# Designing a minibinder against a bacterial PilZ domain-containing protein

The target was a bacterial PilZ domain-containing protein with this sequence: MRKFIRHPSDVPIEILAGHTDRQETNKLNNVGFGGLSCKSDVFMESGILIRVRIPLVRPAFETEGQVVWCKKQNGNFDIGIEFTESKKAFAVRMVEQICHIEHYKKEIFKTEGRKLNGNEAASEWIGRYASEFPNP

The starting minibinder was: SMTYSELIKLLKKLIEKLLEIAEEEEDAEEPSEKYFHLAMIIILTASVIEDLIEKSGDSSEEEKEMADKVIKVAQNAPSKEEVKEILKEVE

All structures and binding effects described here were computed, and none was measured.

1. Put simply, L14Y left the binder predicted to stick to the target much as before. L14, in the binder's first helix, had no steady contact with the target. Tyrosine reached the target's Y129 and A130, and elsewhere the backbone of binder N76 gained a hydrogen bond to target K87. These additions brought no clear benefit, so the starting design was kept.

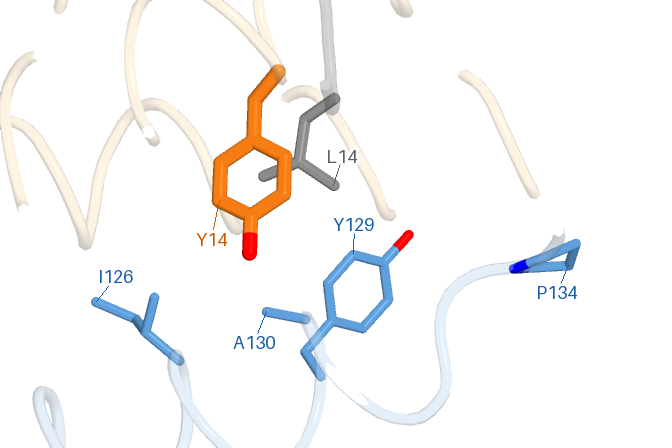
The L14Y swap near target I126, Y129, A130 and P134, with the old side chain gray, the new one orange and target residues blue. Each close-up shows one of several predicted models, with close polar atoms joined by dashes; a bond that most other predictions lack is treated as absent in the text.

2. The binder with Q75S roughly matched the starting design in predicted binding. Q75, in the third helix, had rested against target F90, whereas the shorter serine only grazed F90 and K87. That packing apparently contributed little, and the swap was not kept.

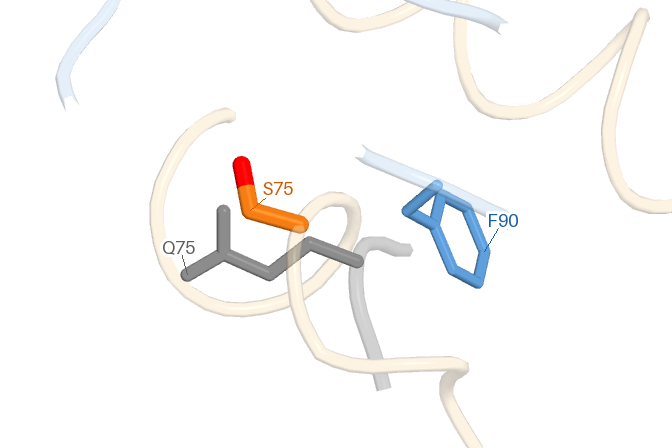
The Q75S swap beside target F90.

3. The mutant combining L14F, L44Y and S47Q was predicted to bind worse, and was dropped. In the second helix, L44 had nestled among target V57, I101, W125 and I126, while S47 had brushed R58 and P59. The mutant could not be placed reliably on the target. Crowding of that hydrophobic pocket by tyrosine is a plausible cause, but the swaps were not tested separately.

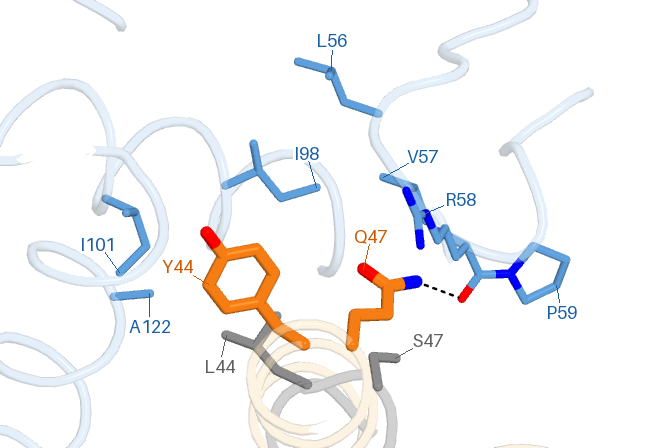
L44Y and S47Q near target V57, R58, P59, I101 and A122.

4. With I43F and S47A, the binder was expected to bind far better, and this became the best design so far. Both positions lie in the second helix. I43 had packed against target F90 and M94; phenylalanine kept M94 and reached F61 on a strand. A47 lay lightly against V57, R58, P59 and N119. Elsewhere, binder Q75 hydrogen-bonded to the backbone of target A60 and binder A77 met F90, while binder M40 lost its contact with R93. The ring probably filled the hydrophobic space better, and alanine favors a helix, though the credit belongs to the pair.

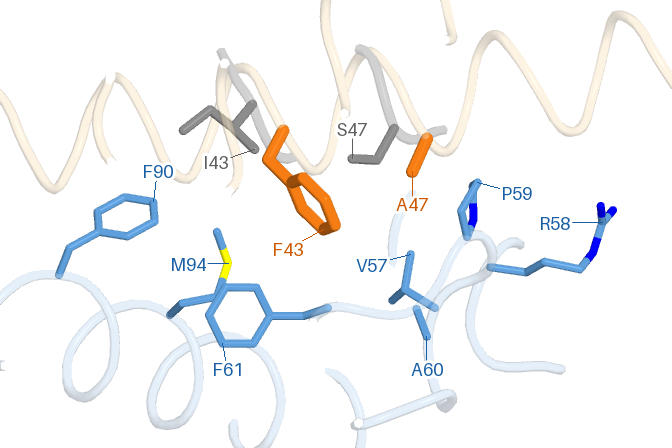
I43F and S47A among target V57, R58, P59, F61, F90 and M94.

5. Together, K13Y and F36D made the modelled binder stick far less tightly, and neither was kept. K13, in the first helix, had no steady partner, and tyrosine only skimmed target F133. F36, in the second helix, had covered target A89 and F90, but aspartate retained only F90. The binder shifted, losing its E33 salt bridge to R93, its M2 contact with G127 and its Q75 hydrogen bond to A60. Putting a charge against a nonpolar patch seems the likelier culprit.

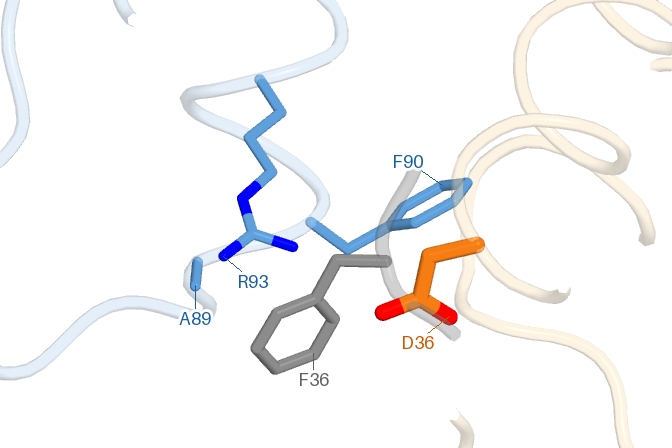
F36D beside target A89, F90 and R93.

6. The binder with E33L was predicted to match the best design so far, which stayed unchanged. E33, in the second helix, had formed a salt bridge with target R93, and leucine made only glancing contact with that arginine. The bridge thus appeared dispensable, as ion pairs exposed to water often are.

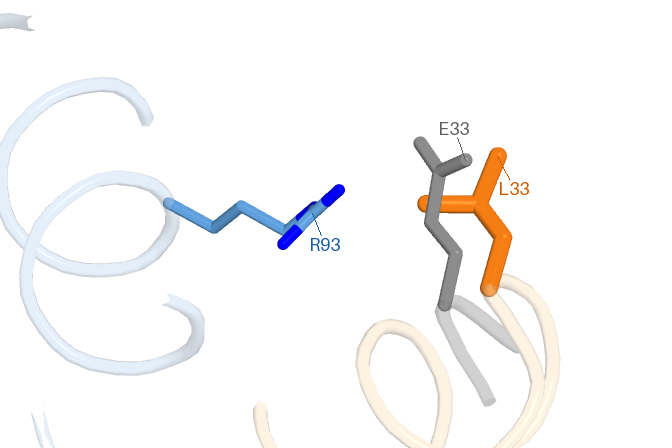
E33L next to target R93.

7. The F36D and A74Q mutant was computed to bind far worse and was discarded. Besides replacing the ring that lay on target A89 and F90, it enlarged a third-helix alanine that had just reached F90 and M94. No dependable binding arrangement emerged. A second large loss involving F36D strengthened the case against aspartate here, although crowding by glutamine could also have contributed.

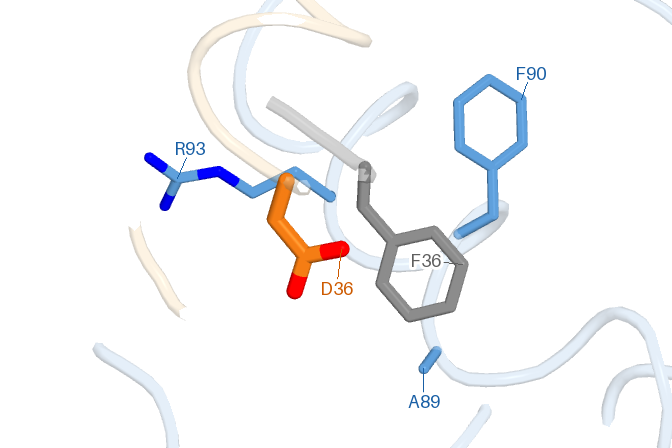
F36D near target A89, F90 and R93, with the mutant overlaid on the earlier design's pose.

8. Once E50L was made, the binder was predicted to bind better, and it became the best design so far. Position 50, in the second helix, packed against P59 in a target loop both before and after the swap. The partner was unchanged, so the gain may reflect chemistry: leucine offers the proline ring a nonpolar surface without bringing a carboxylate that prefers water.

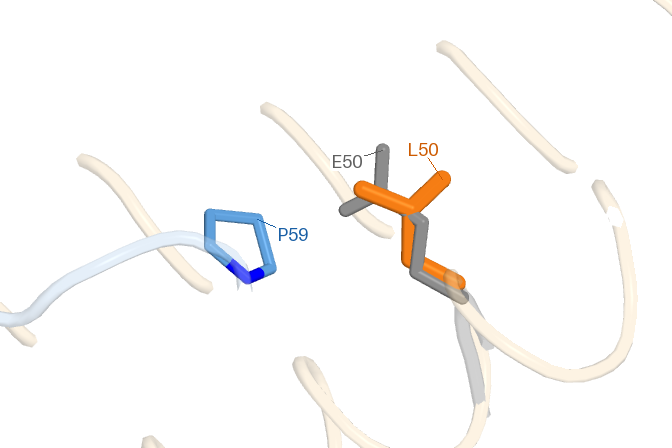
E50L against target P59.

9. In short, T45V with A47S left the binder expected to stick about as tightly as before, and the pair was not adopted. In the second helix, valine turned threonine's light touch on target I126 into real packing, while serine stayed loosely near R58, P59 and N119 but lost V57. Binder L44 and V48 also gained I126, and F43 gained F90. Against that, binder M2 and L10 lost A130, and I41 lost Y129. Tolerance of the restored serine hinted that I43F had driven the earlier gain, though T45V might have masked a cost.

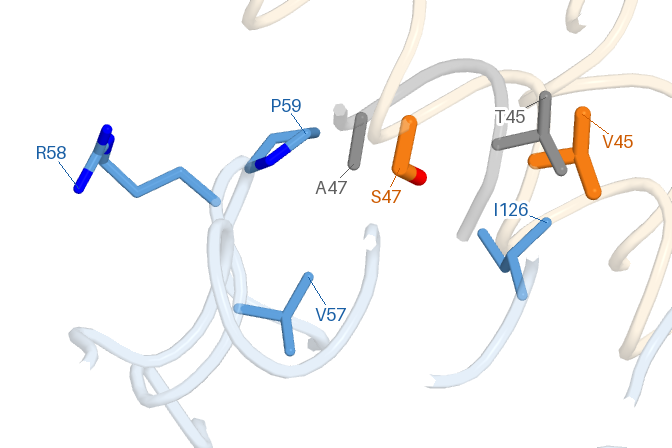
A47S and T45V with target V57, R58, P59 and I126.

10. The binder with L44K and N76F fell far short of the best design so far in predicted binding, and was set aside. L44 had packed against target V57 and I101, and N76, in a loop, against K87. The mutant's position on the target was too uncertain to assign contacts. Burying lysine's charge in a hydrophobic pocket would be costly, but N76F may share the blame.

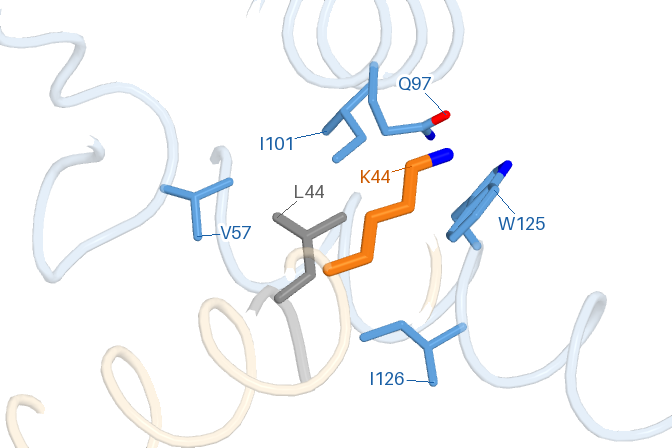
L44K among target V57, Q97, I101, W125 and I126, overlaid on the earlier design's pose.

11. The mutant carrying M2L, M40A and N76D was predicted to bind better and became the best design so far. At the binder's N-terminus, leucine kept target G127 but gave up methionine's contacts with I126 and A130. In the second helix, A40 retained F90, R93 and M94 while releasing Q97. Binder H37 now packed against and hydrogen-bonded to Q97, and L44 reached M94. D76 turned simple packing on K87 into a salt bridge. Binder L10 lost A130, and Q75 lost a hydrogen bond to the backbone of target E62. The smaller residue at 40 may have let its neighbors settle closer, and the new charge pair may have helped, but no swap was isolated.

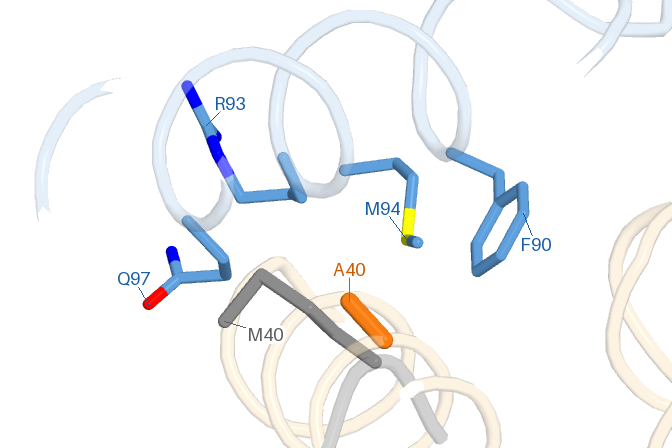
M40A facing target F90, R93, M94 and Q97.

12. When L14V was made, the binder was expected to bind far worse, so leucine stayed. Neither side chain touched the target steadily, yet the binder moved, losing its H37 packing on Q97, its L44 contact with M94 and its D51 salt bridge to R58. Since the larger tyrosine had been tolerated, the short, branched valine may have given too little support to the binder's own helical packing.

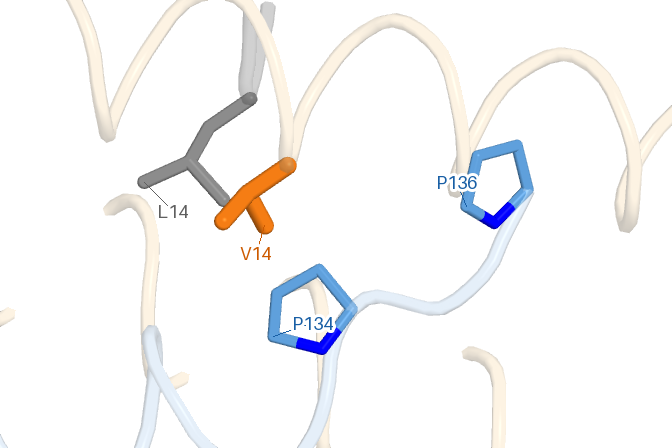
L14V with target P134 and P136.

13. Put simply, L2Q made no real difference to how tightly the binder was predicted to stick, and it was not kept. Leucine had lain against target G127, while glutamine only brushed S123 and G127. Binder L10 regained A130. This terminal position seemed to have little need for a hydrophobic side chain.

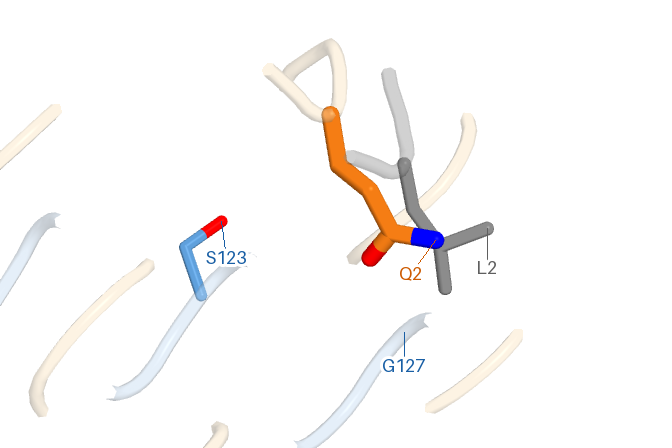
L2Q near target S123 and G127.

14. The binder with L10S greatly underperformed the best design so far in the predictions, and was dropped. L10, in the first helix, had only grazed target I126, and serine had no steady contact. The binder nevertheless shifted, losing its H37 packing on Q97, its D51 bridge to R58 and its I71 contact with P59. So slight a direct contact hardly explains the loss; more likely, leucine helped hold the binder's helices in place.

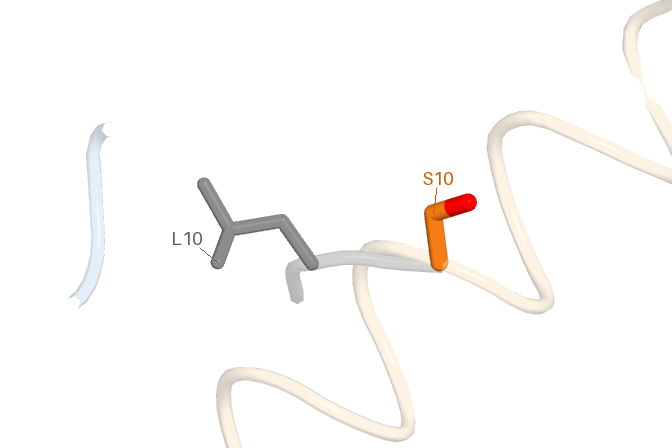
L10S, with the old binder overlaid on the new pose and no target residue close enough to draw.

15. The A40V and T45Q mutant was computed to bind far worse and was not retained. A40 had fitted against target F90, R93 and M94, and T45 had sat just within reach of I126. No trustworthy model of the complex resulted. Position 40 had once accommodated methionine, so size alone is a poor explanation there. Valine's branching close to the backbone, or the longer polar residue at 45, could have been responsible.

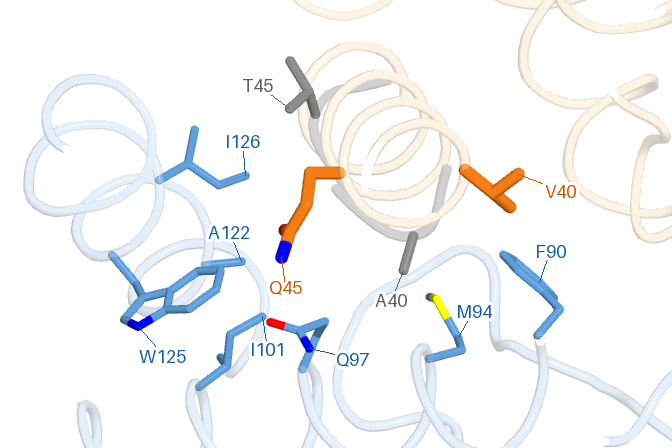
A40V and T45Q near target F90, M94, Q97, I101 and I126, overlaid on the earlier design's pose.

16. With T45P, the binder was expected to bind far worse, and threonine was kept. Only a faint contact with target I126 was directly at stake, yet the mutant found no convincing position on the target. Proline lacks the backbone hydrogen a helix needs, and here it probably distorted the helix that carried most of the interface.

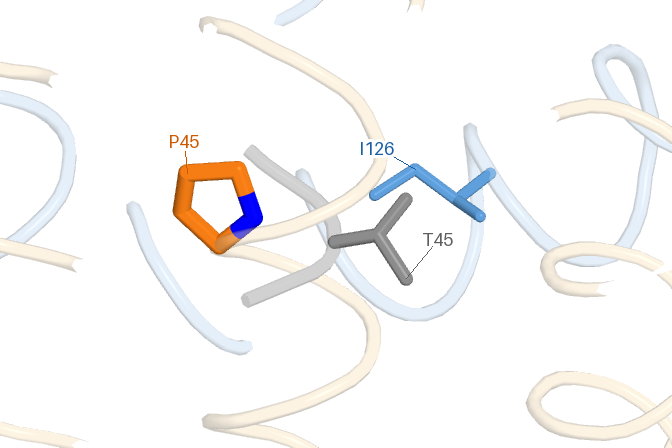
T45P beside target I126, overlaid on the earlier design's pose.

17. Taken together, E33Y and D51N made the binder stick far less tightly in the model, and both were dropped. In the second helix, E33 had packed against and paired with target R93, while D51 had paired with R58 and rested on N119. The swaps removed both negative charges, and the mutant could not be positioned with confidence. The earlier tolerance of E33L casts suspicion on D51N, though tyrosine's bulk or the combined change could also explain it.

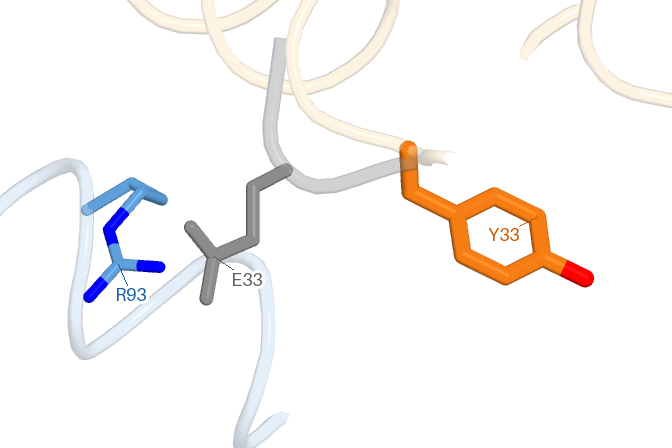
E33Y near target R93, overlaid on the earlier design's pose.

18. The binder with A39L and I41V about equalled the best design so far in predicted binding and did not replace it. Both positions are in the second helix. Leucine packed on target F90 as alanine had, while valine exchanged isoleucine's contacts with Q97 and W125 for Y129. Binder A74 gained F90 and Q75 regained its hydrogen bond to the E62 backbone, but I71 lost P59 and D76 lost its bridge to K87. The gains and losses apparently balanced.

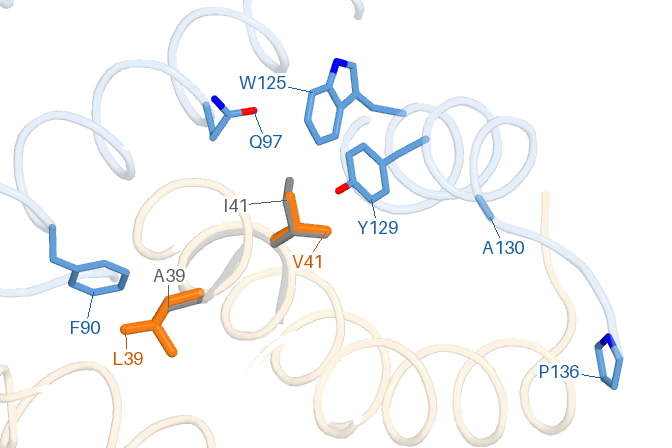
I41V and A39L with target F90, Q97, W125 and Y129.

19. The T45K mutant was predicted to bind far worse and was not kept. Lysine packed against target I126, which threonine had only skimmed, but binder L2 lost G127 and H37 lost its packing on Q97. Valine had made the I126 contact without evident harm, so the trouble was probably lysine's length and charge beside a hydrophobic surface.

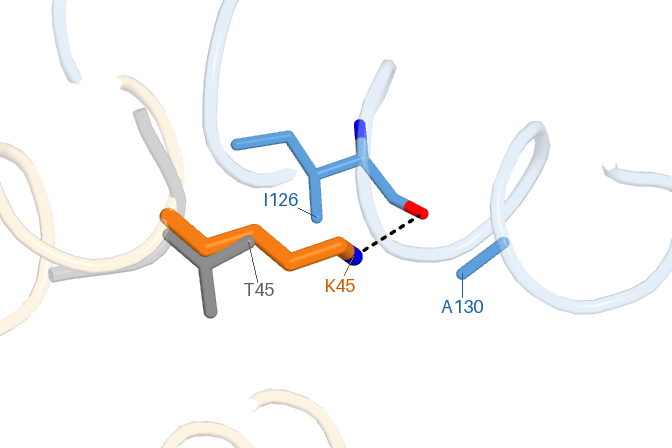
T45K near target I126 and A130.

The best design overall was mutant 11, which carried M2L, M40A, I43F, S47A, E50L and N76D. It was predicted to bind far better than the start, with a confidently modelled interface. Its sequence was: SLTYSELIKLLKKLIEKLLEIAEEEEDAEEPSEKYFHLAAIIFLTAAVILDLIEKSGDSSEEEKEMADKVIKVAQDAPSKEEVKEILKEVE

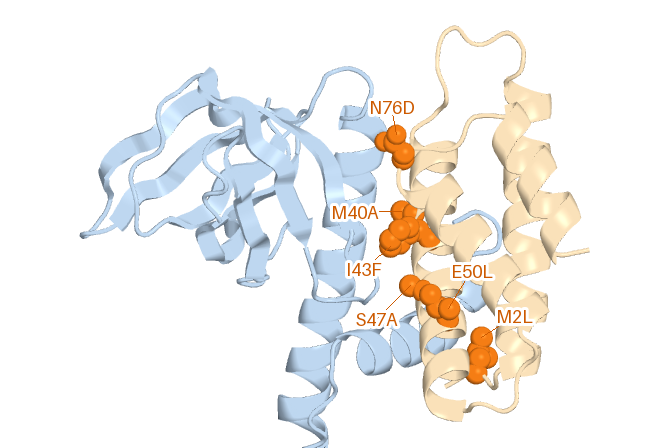
The final complex, with the target pale blue, the binder pale orange and side chains that differ from the start as orange spheres.

For this target, the predictions favored an intact second helix presenting a largely hydrophobic face. Binder F36, A39 and A40 covered target F90, F43 met M94, L44 sat among V57, M94, Q97 and I101, and V48 lay on A122 and S123. The preferred pattern was aromatic at 36 and 43, leucine at 44 and 50, small at 40 and 47, and compact at 45, though several of these preferences rested on combined swaps. Around that face, binder H37 hydrogen-bonded to target Q97, and acidic residues at 33, 51 and 76 paired with R93, R58 and K87. Of these, D51 looked the most worth keeping, while E33 could be replaced by leucine.

The predictions argued against charge at binder positions 36 and 44, against proline or long polar side chains at 45, and against shrinking L10 or L14, which seemed to support the interface from behind. Positions 2 and 75 were more forgiving, and extra contacts at the edge did not by themselves improve predicted binding.